User: The target is the molybdopterin synthase catalytic subunit.

Target sequence: MKKIFLEGAIPSEFIADSIAKHQSKHSIGAHNIFLGQVRADEVDGKKVSAIEFTAYEEMALEKAHEIREAAFEKFDLTCLHIYHSLGNVAVGGVCIFVFVSAPRRKQVYEATEWLVNQVKTEVPIFGKEIFENEESQWKVNS

Starting minibinder: SEEERFERLIDEVLRENGIDPDSFVGKGFKWILKKAARANPGLPDDELKALIREVLKQALRYK

In silico complex, binder last:
């Protein structure tokens, strides 16, 4: 499964549905879920109100596939899903959702940490902080 | 060409930050930096490099 991008914040219902879909897989003994949330950081006296996410989608999908394949080689996993937001995600919104399932807990802990680090460092997804009363900042128009 | 100029200046900034422009990660940054450069036509080299540095700094904050 190579789809990783969702437009806007990842809804809580999407996460709940993902959990429910795995209940029929009775060899699973553990799940681990990482949720990245947009923080209300303050930078130089200005408060973040959102992040605008952009990705080089063709390269991102290819790298995410490579990361997924490597995770199955390194860890004894049953299921692995990676999701990341594109577009505008307001403060408090979930922007990354990593869902890992395995027979036992040690593998899901180790794999989740490794996966999140790989996605954050290797996949060409970029976030531009938007501050209160400012628009997105690549000057992408006129 | 203007695209060759953008790529040259972007490669210089990436190297200043310890990022290999020919690496997979470097190509990803180059893509977003080219978008920023195209959105800001008419800048002389020194001003365009300053813009590229600022955009790269912001892109690195998410990582």
């Amino acid at each position: 499964m190579k789809k990783i991008f969702l437009e806007g914040a990842i809804p809580s219902e999407f996460i709940a549905d993902s959990i429910a879909k795995h209940q029929s897989k009775h060899s699973i003994g553990a799940h681990n879920i990482f949720l990245g949330q947009v923080r209300a950081d303050e930078v130089d006296g200005k408060k973040v109100s959102a992040i605008e996410f952009t990705a080089y989608e063709e390269m991102a999908l290819e790298k995410a596939h490579e990361i997924r394949e490597a995770a199955f080689e390194k860890f004894d996993l049953t299921c692995l899903h990676i999701y990341h937001s594109l577009g505008n995600v307001a403060v408090g919104g979930v922007c990354i959702f990593v869902f890992v399932s395995a027979p036992r807990r040690k593998q899901v802990y180790e794999a989740t940490e490794w996966l999140v680090n790989q996605v954050k460092t290797e996949v060409p997804i970029f976030g531009k902080e938007i501050f209160e009363n400012e628009e997105s900042q690549w000057k992408v128009n006129s | 060409s203007e695209e060759e100029r953008f790529e040259r200046l972007i490669d210089e900034v990436l190297r200043e930050n310890g990022i290999d422009p020919d690496s997979f990660v470097g190509k990803g940054f180059k893509w977003i930096l080219k978008k920023a450069a195209r959105a800001n036509p008419g800048l002389p080299d020194d001003e365009l490099k300053a813009l590229i540095r600022e955009v790269l700094k912001q892109a690195l904050r998410y990582k």

Reply: All structures and outcomes here are computed predictions, not measurements, and real binding may differ.

User: Binder G28, in helix 2, only grazes target M59, P124 and F126. Is G28M a gain, a loss or neutral for binding?

Reply: A large predicted loss. The binder can no longer be placed reliably on the target, probably because methionine needs more room than this spot offers. The starting sequence remains the working design.

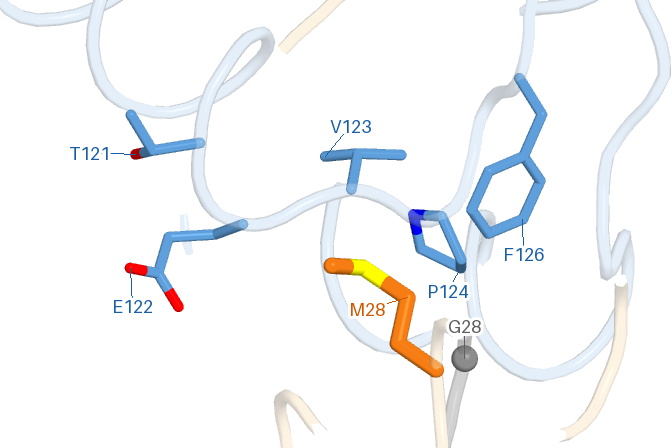
G28M near target P124 and F126, with the old side chain gray, the new one orange and target residues blue. In every panel, a dashed line is a polar contact in that particular model; the text follows the consensus of the predictions, so the two can differ.

User: In helix 3, binder Q58 rests against target K128 and hydrogen-bonds to it. Does Q58R weaken or strengthen the association?

Reply: It weakens it greatly in the prediction. Arginine still lies against K128 but bonds to the target's E129 backbone instead, and binder Y62 loses its packing against target K120. A positive charge beside a lysine may be unfavorable.

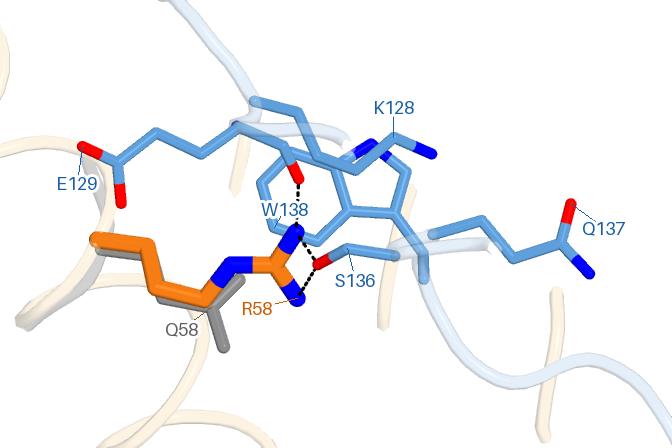
Q58R with target K128, E129 and W138.

User: Binder V55, also in helix 3, leans on target W138. Judge V55W: does binding drop?

Reply: Yes, predicted binding drops. The new tryptophan finds no lasting partner, while binder I32 and N40 lose target W138 and K139, respectively. Its bulk may push this edge of the interface apart.

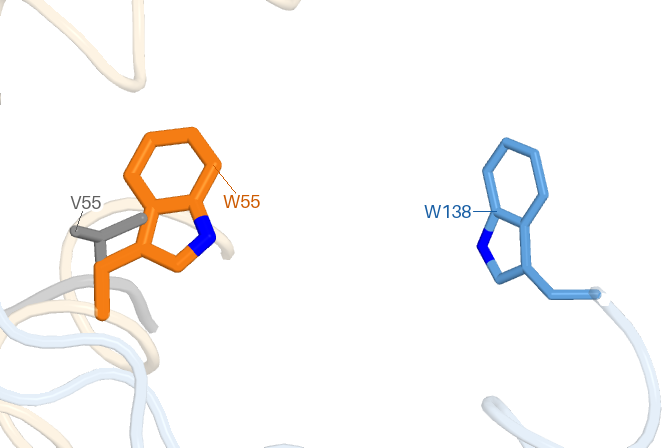
V55W beside target W138.

User: In helix 2, binder V25 sits against target E122, and binder K27 brushes target M59. What would you expect from V25N with K27V?

Reply: Expect weaker binding. V27 settles against M59, but N25 only skims target T121 and E122, and packing against target T54, K120 and K139 loosens elsewhere. Losing the nonpolar contact at 25 may contribute, though the two swaps cannot be separated here.

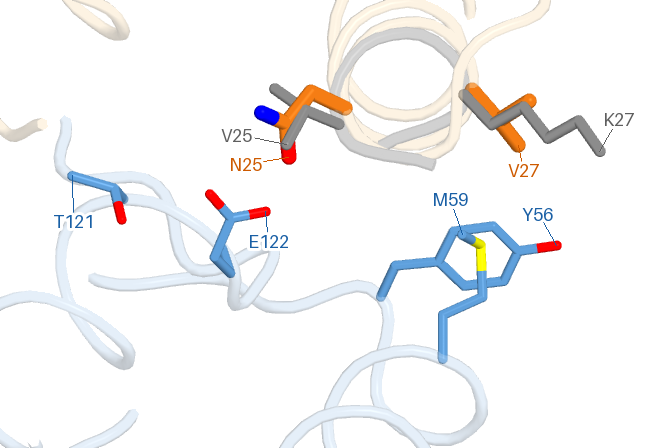
V25N and K27V with target M59, T121 and E122.

User: Back to binder G28 and its faint contact with target M59, P124 and F126. Weaker or stronger with G28I?

Reply: Much weaker, as modelled. Like methionine, isoleucine leaves no dependable bound arrangement. The helix probably passes too close to the target to fit a branched side chain.

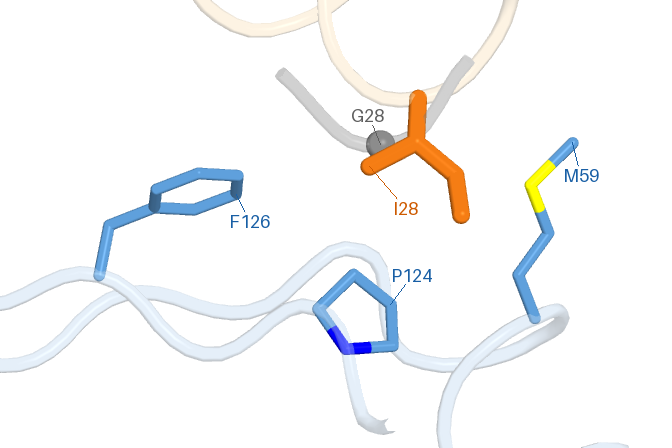
G28I with target M59, P124 and F126.

User: In helix 2, binder F29 lies against target F126, while binder A39 just reaches target W138 and K139. Is F29V with A39E affinity-enhancing, affinity-reducing or neutral?

Reply: Affinity-reducing, by prediction. V29 hardly reaches F126, E39 holds no contact, and packing against target E122, K139 and K120 is lost. Removing an aromatic partner for F126 is a plausible cause, but the glutamate could also matter.

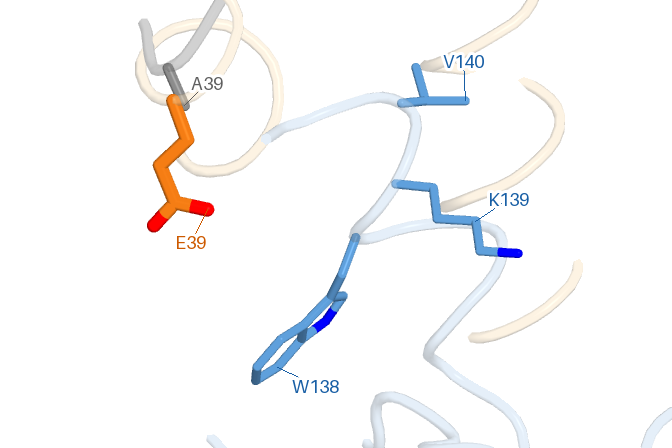
A39E near target W138, K139 and V140.

User: Binder A59, in helix 3, lightly touches target F126 and G127. How would you label A59Y: gain, loss or neutral?

Reply: A predicted gain. Tyrosine lies along target F126, G127 and K128 and reaches W138, although binder N40 lets go of target K139. It likely covers strand surface that alanine is too short to use. A59Y enters the working design.

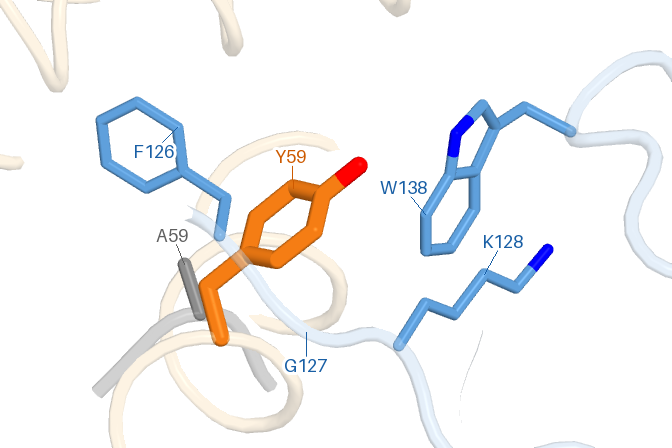
A59Y with target F126, G127, K128 and W138.

User: Binder Y59 now covers that patch, and binder K27 still brushes target M59. Does K27R with Y59G weaken or strengthen the association?

Reply: It sharply weakens the computed association. R27 stays at the fringe of M59, while G59 has no stable contact. Binder I32 also loses target T54, and binder R61 its salt bridge to target D41. Glycine probably empties the patch and may loosen the helix, though this design does not isolate it.

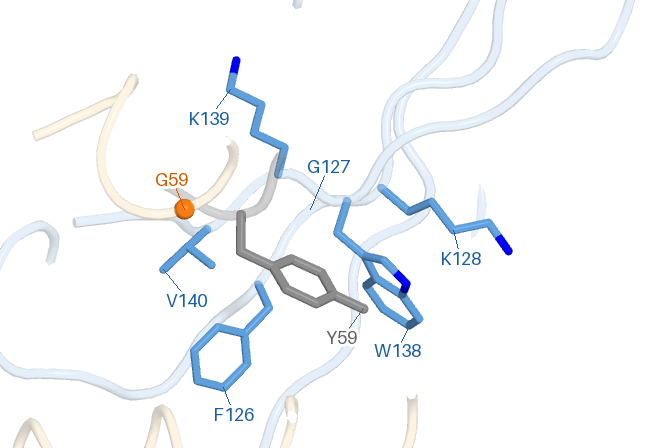
Y59G with target F126, G127, K128 and W138.

User: Judge V25A, which trims the binder valine resting on target E122. Does binding drop?

Reply: Yes, it is predicted to drop. Alanine keeps no steady hold on the target, suggesting that valine's extra carbons are useful against the nonpolar stem of the glutamate.

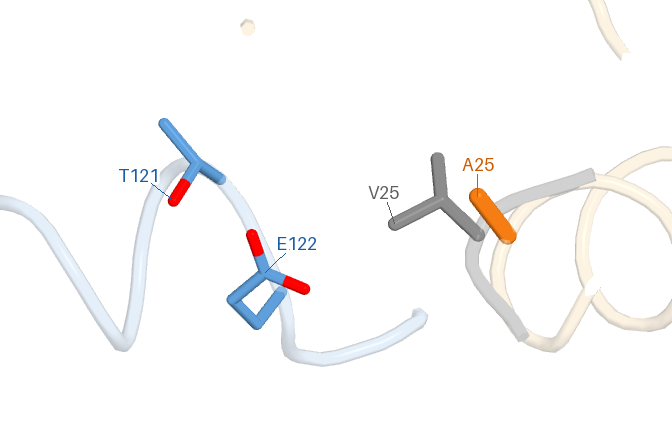
V25A beside target T121 and E122.

User: Binder W31, in helix 2, spans target T54, A55, Y56 and F126. What should I expect from W31V?

Reply: Expect far weaker binding. Valine retains only Y56. Binder I32 loses target T54 and binder Y62 loses target G127, though binder F24 picks up target E62. The broad indole ring seems to bridge two target segments that valine cannot reach at once.

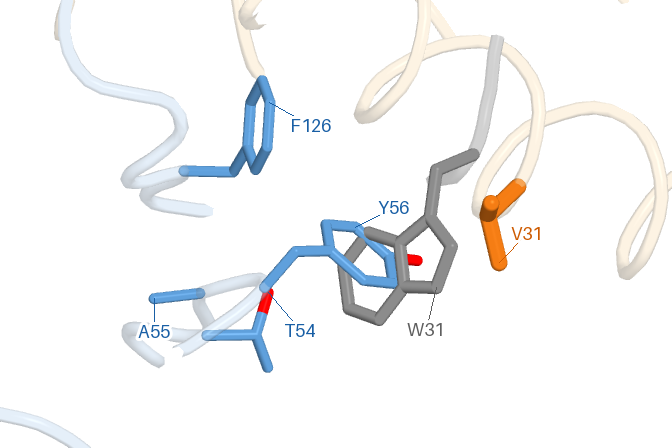
W31V with target T54, A55, Y56 and F126.

User: Weaker or stronger with G28P, at the binder glycine that skims target M59, P124 and F126?

Reply: Far weaker in the prediction. Proline presses on all of these plus target Y56, but binder V25, W31 and R61 lose packing against target E122, F126 and E129, respectively. Crowding would fit all three replacements at 28, and proline may also distort the helix. More contact at one position can cost the interface as a whole.

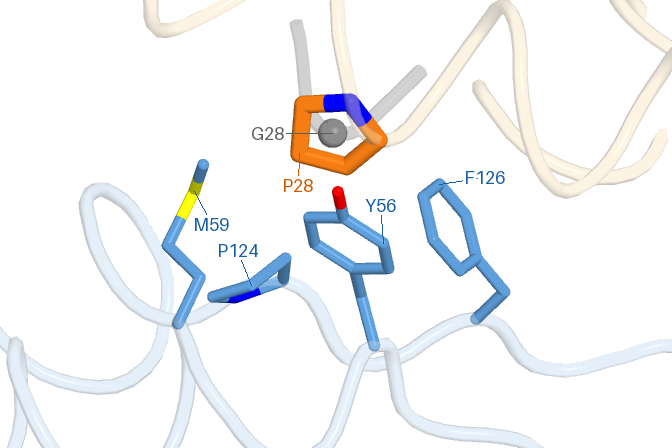
G28P with target Y56, M59, P124 and F126.

User: Binder Y62, in helix 3, nestles against target F53, H84, K120 and G127, with a hydrogen bond to H84 and another from its backbone to K120. How would you classify Y62R for affinity?

Reply: Roughly neutral, as computed. Arginine trades those contacts for packing on target I51 and salt bridges to target D41 and E129, and binder Q58 gains bonds to the target backbone. However, binder R61 loses its D41 bridge, and R62 sits near the target's positive R39. These effects may cancel, and the working design keeps Y62.

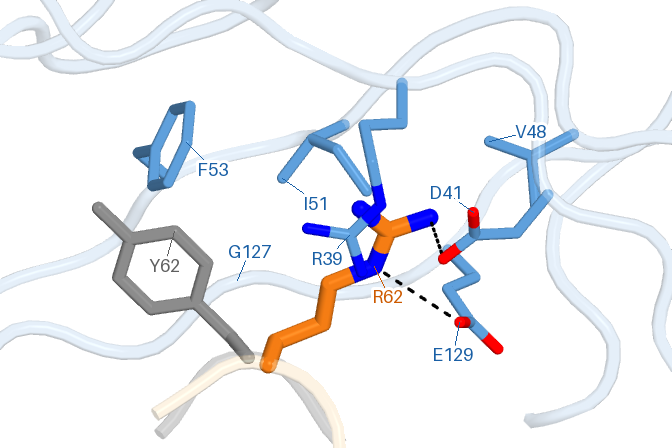
Y62R among target R39, D41, I51, F53 and E129.

User: Binder A36 in helix 2 and V55 in helix 3 both rest on target W138. Is A36E with V55L a gain, a loss or neutral?

Reply: A gain in predicted binding. E36 forms a salt bridge with target K128, which L55 only grazes. The charge pair is a plausible reason, but neither swap is tested alone. Both join A59Y in the working design.

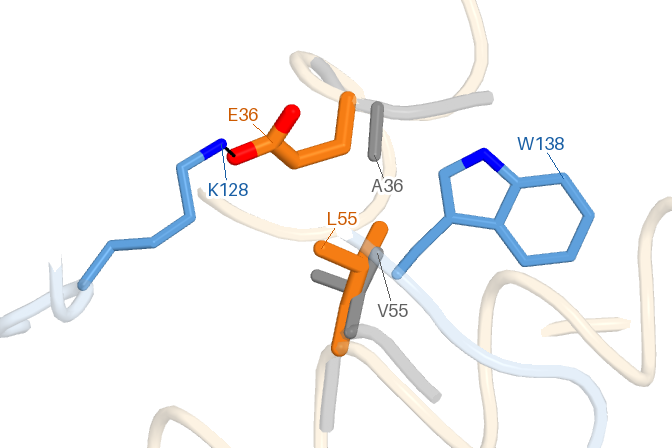
A36E and V55L with target K128 and W138.

User: The binder's terminal K63 hydrogen-bonds to the backbone of target K120, V123 and I125 and lies against F126. Does K63R weaken or strengthen the association?

Reply: It weakens the modelled association. Arginine bonds only to the backbone of target K120 and T121. Lysine's compact ammonium group probably fits the cluster of carbonyl oxygens better than a wide, flat guanidinium group.

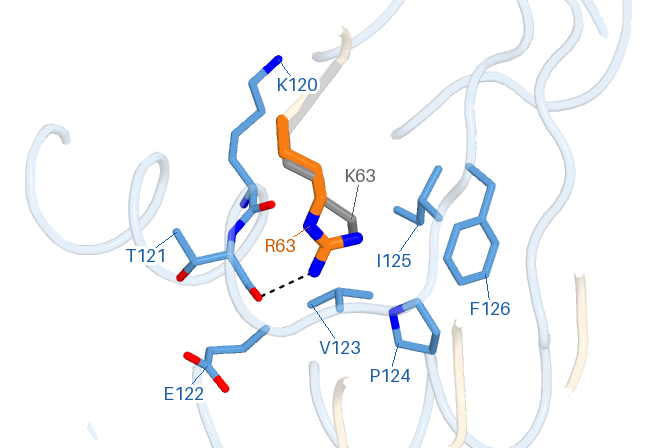
Binder K63R with target K120, T121, V123, I125 and F126.

User: In the working design, binder Y59 lies along target F126, G127 and K128. Judge Y59D: does binding drop?

Reply: No, predicted binding holds about steady. D59 keeps F126 and hydrogen-bonds to the G127 backbone through both its side chain and its own backbone. Binder W31 loses much of its packing, while binder V25 and F29 gain target P124. The new contacts may offset the losses, so a ring is not the only option here. Y59 stays.

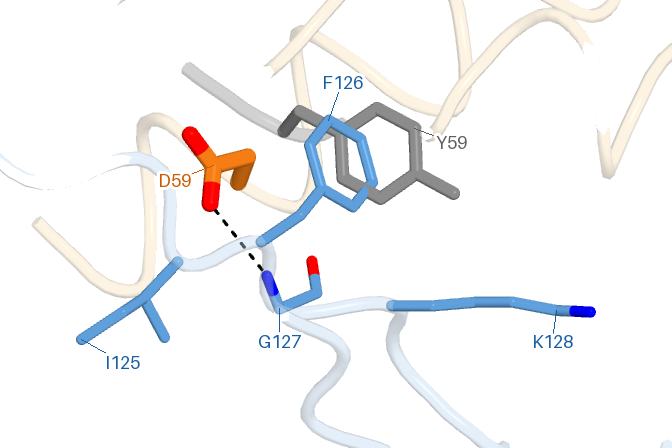
Y59D with target F126, G127 and K128.

User: Binder V25 meets target E122, and binder W31 covers target T54, A55, Y56 and F126. What would you expect from V25K with W31Y?

Reply: Expect much weaker binding. K25 finds no regular partner, Y31 keeps only Y56, and binder Y62 loosens from target H84 and K120. Tyrosine, like valine, seems unable to match tryptophan's span, but either swap could contribute to the loss.

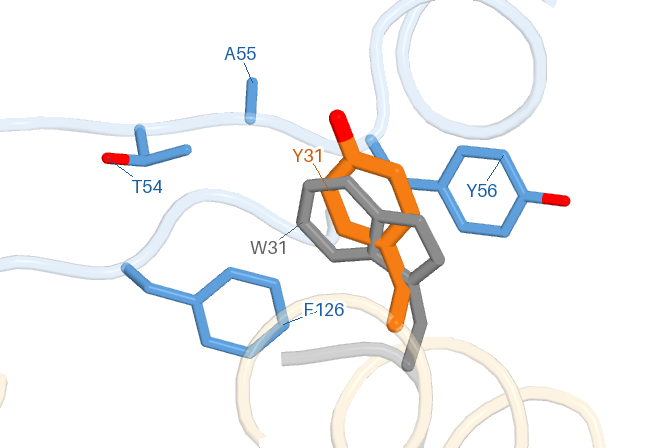
W31Y with target T54, A55, Y56 and F126.

User: Binder A50, in helix 3, is just within reach of target N141. Weaker or stronger with A50M?

Reply: Neither, by prediction. Methionine makes no persistent contact, probably because this position lies at the margin of the interface. The working design keeps alanine.

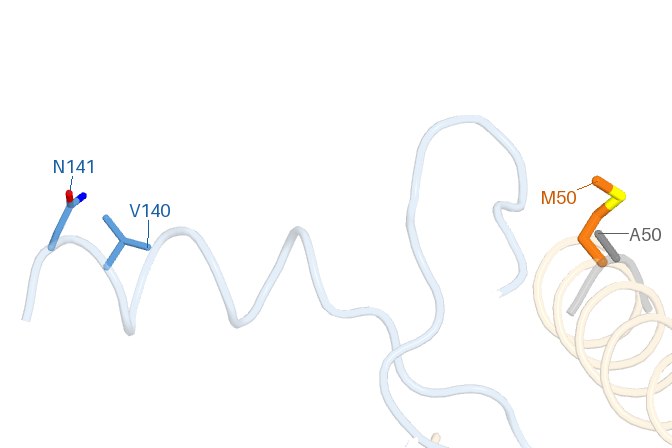
A50M near target V140 and N141.

User: Binder I32, in helix 2, fits against target T54 and F126. Is I32L affinity-enhancing, affinity-reducing or neutral?

Reply: Strongly affinity-reducing in the prediction. Leucine keeps F126 but loses T54. Binder W31 also leaves F126, and the bridge from binder E36 to target K128 breaks, although binder K27 gains target M59. Since the two side chains are the same size, the position of the branch likely matters.

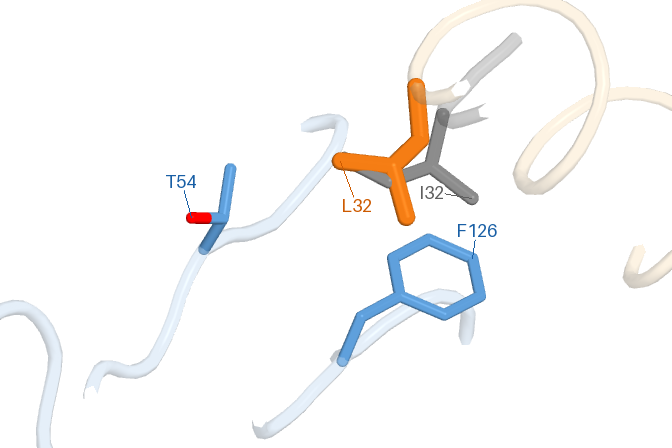
I32L with target T54 and F126.

User: Which design is best overall?

Reply: The one carrying A36E, V55L and A59Y. It is predicted to bind better than the start, with moderate confidence in its modelled interface.

Final sequence: SEEERFERLIDEVLRENGIDPDSFVGKGFKWILKKEARANPGLPDDELKALIRELLKQYLRYK

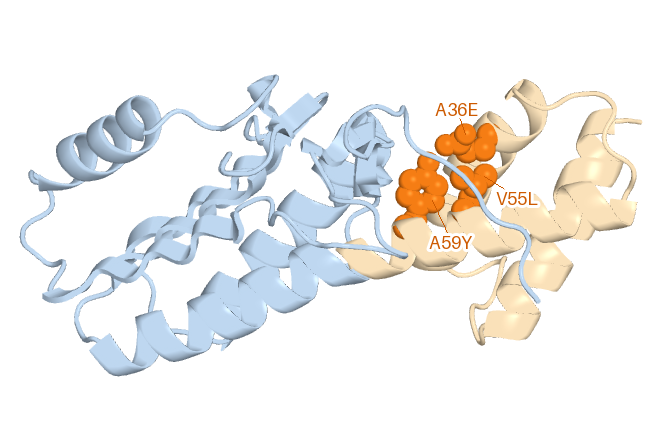
The final complex, with the target pale blue, the binder pale orange and the side chains from A36E, V55L and A59Y as orange spheres.

User: What does this target want from a binder?

Reply: The predictions favor closely fitted nonpolar packing around target F126 and the stretch from T54 to Y56. On binder helix 2, that means a broad tryptophan at 31, isoleucine at 32, valine at 25 against target E122, probably phenylalanine at 29, and glycine at 28, where space appears tight.

On helix 3, they favor a residue at 59 that engages target F126 and G127, through tyrosine's packing or, about equally, aspartate's hydrogen bonds. Binder position 62 accepts tyrosine or arginine, each with different partners. The favored polar contacts come from binder Q58 near target K128, binder R61 paired with target E129, and binder K63 against the target backbone. Binder E36, paired with target K128, is supported only in combination with L55.

The predictions argue against adding bulk at 28, shrinking 25 or 31, and placing tryptophan at 55, arginine at 58 or, probably, glycine at 59. Even conservative swaps such as I32L and K63R are disfavored where the fit seems to depend on exact shape.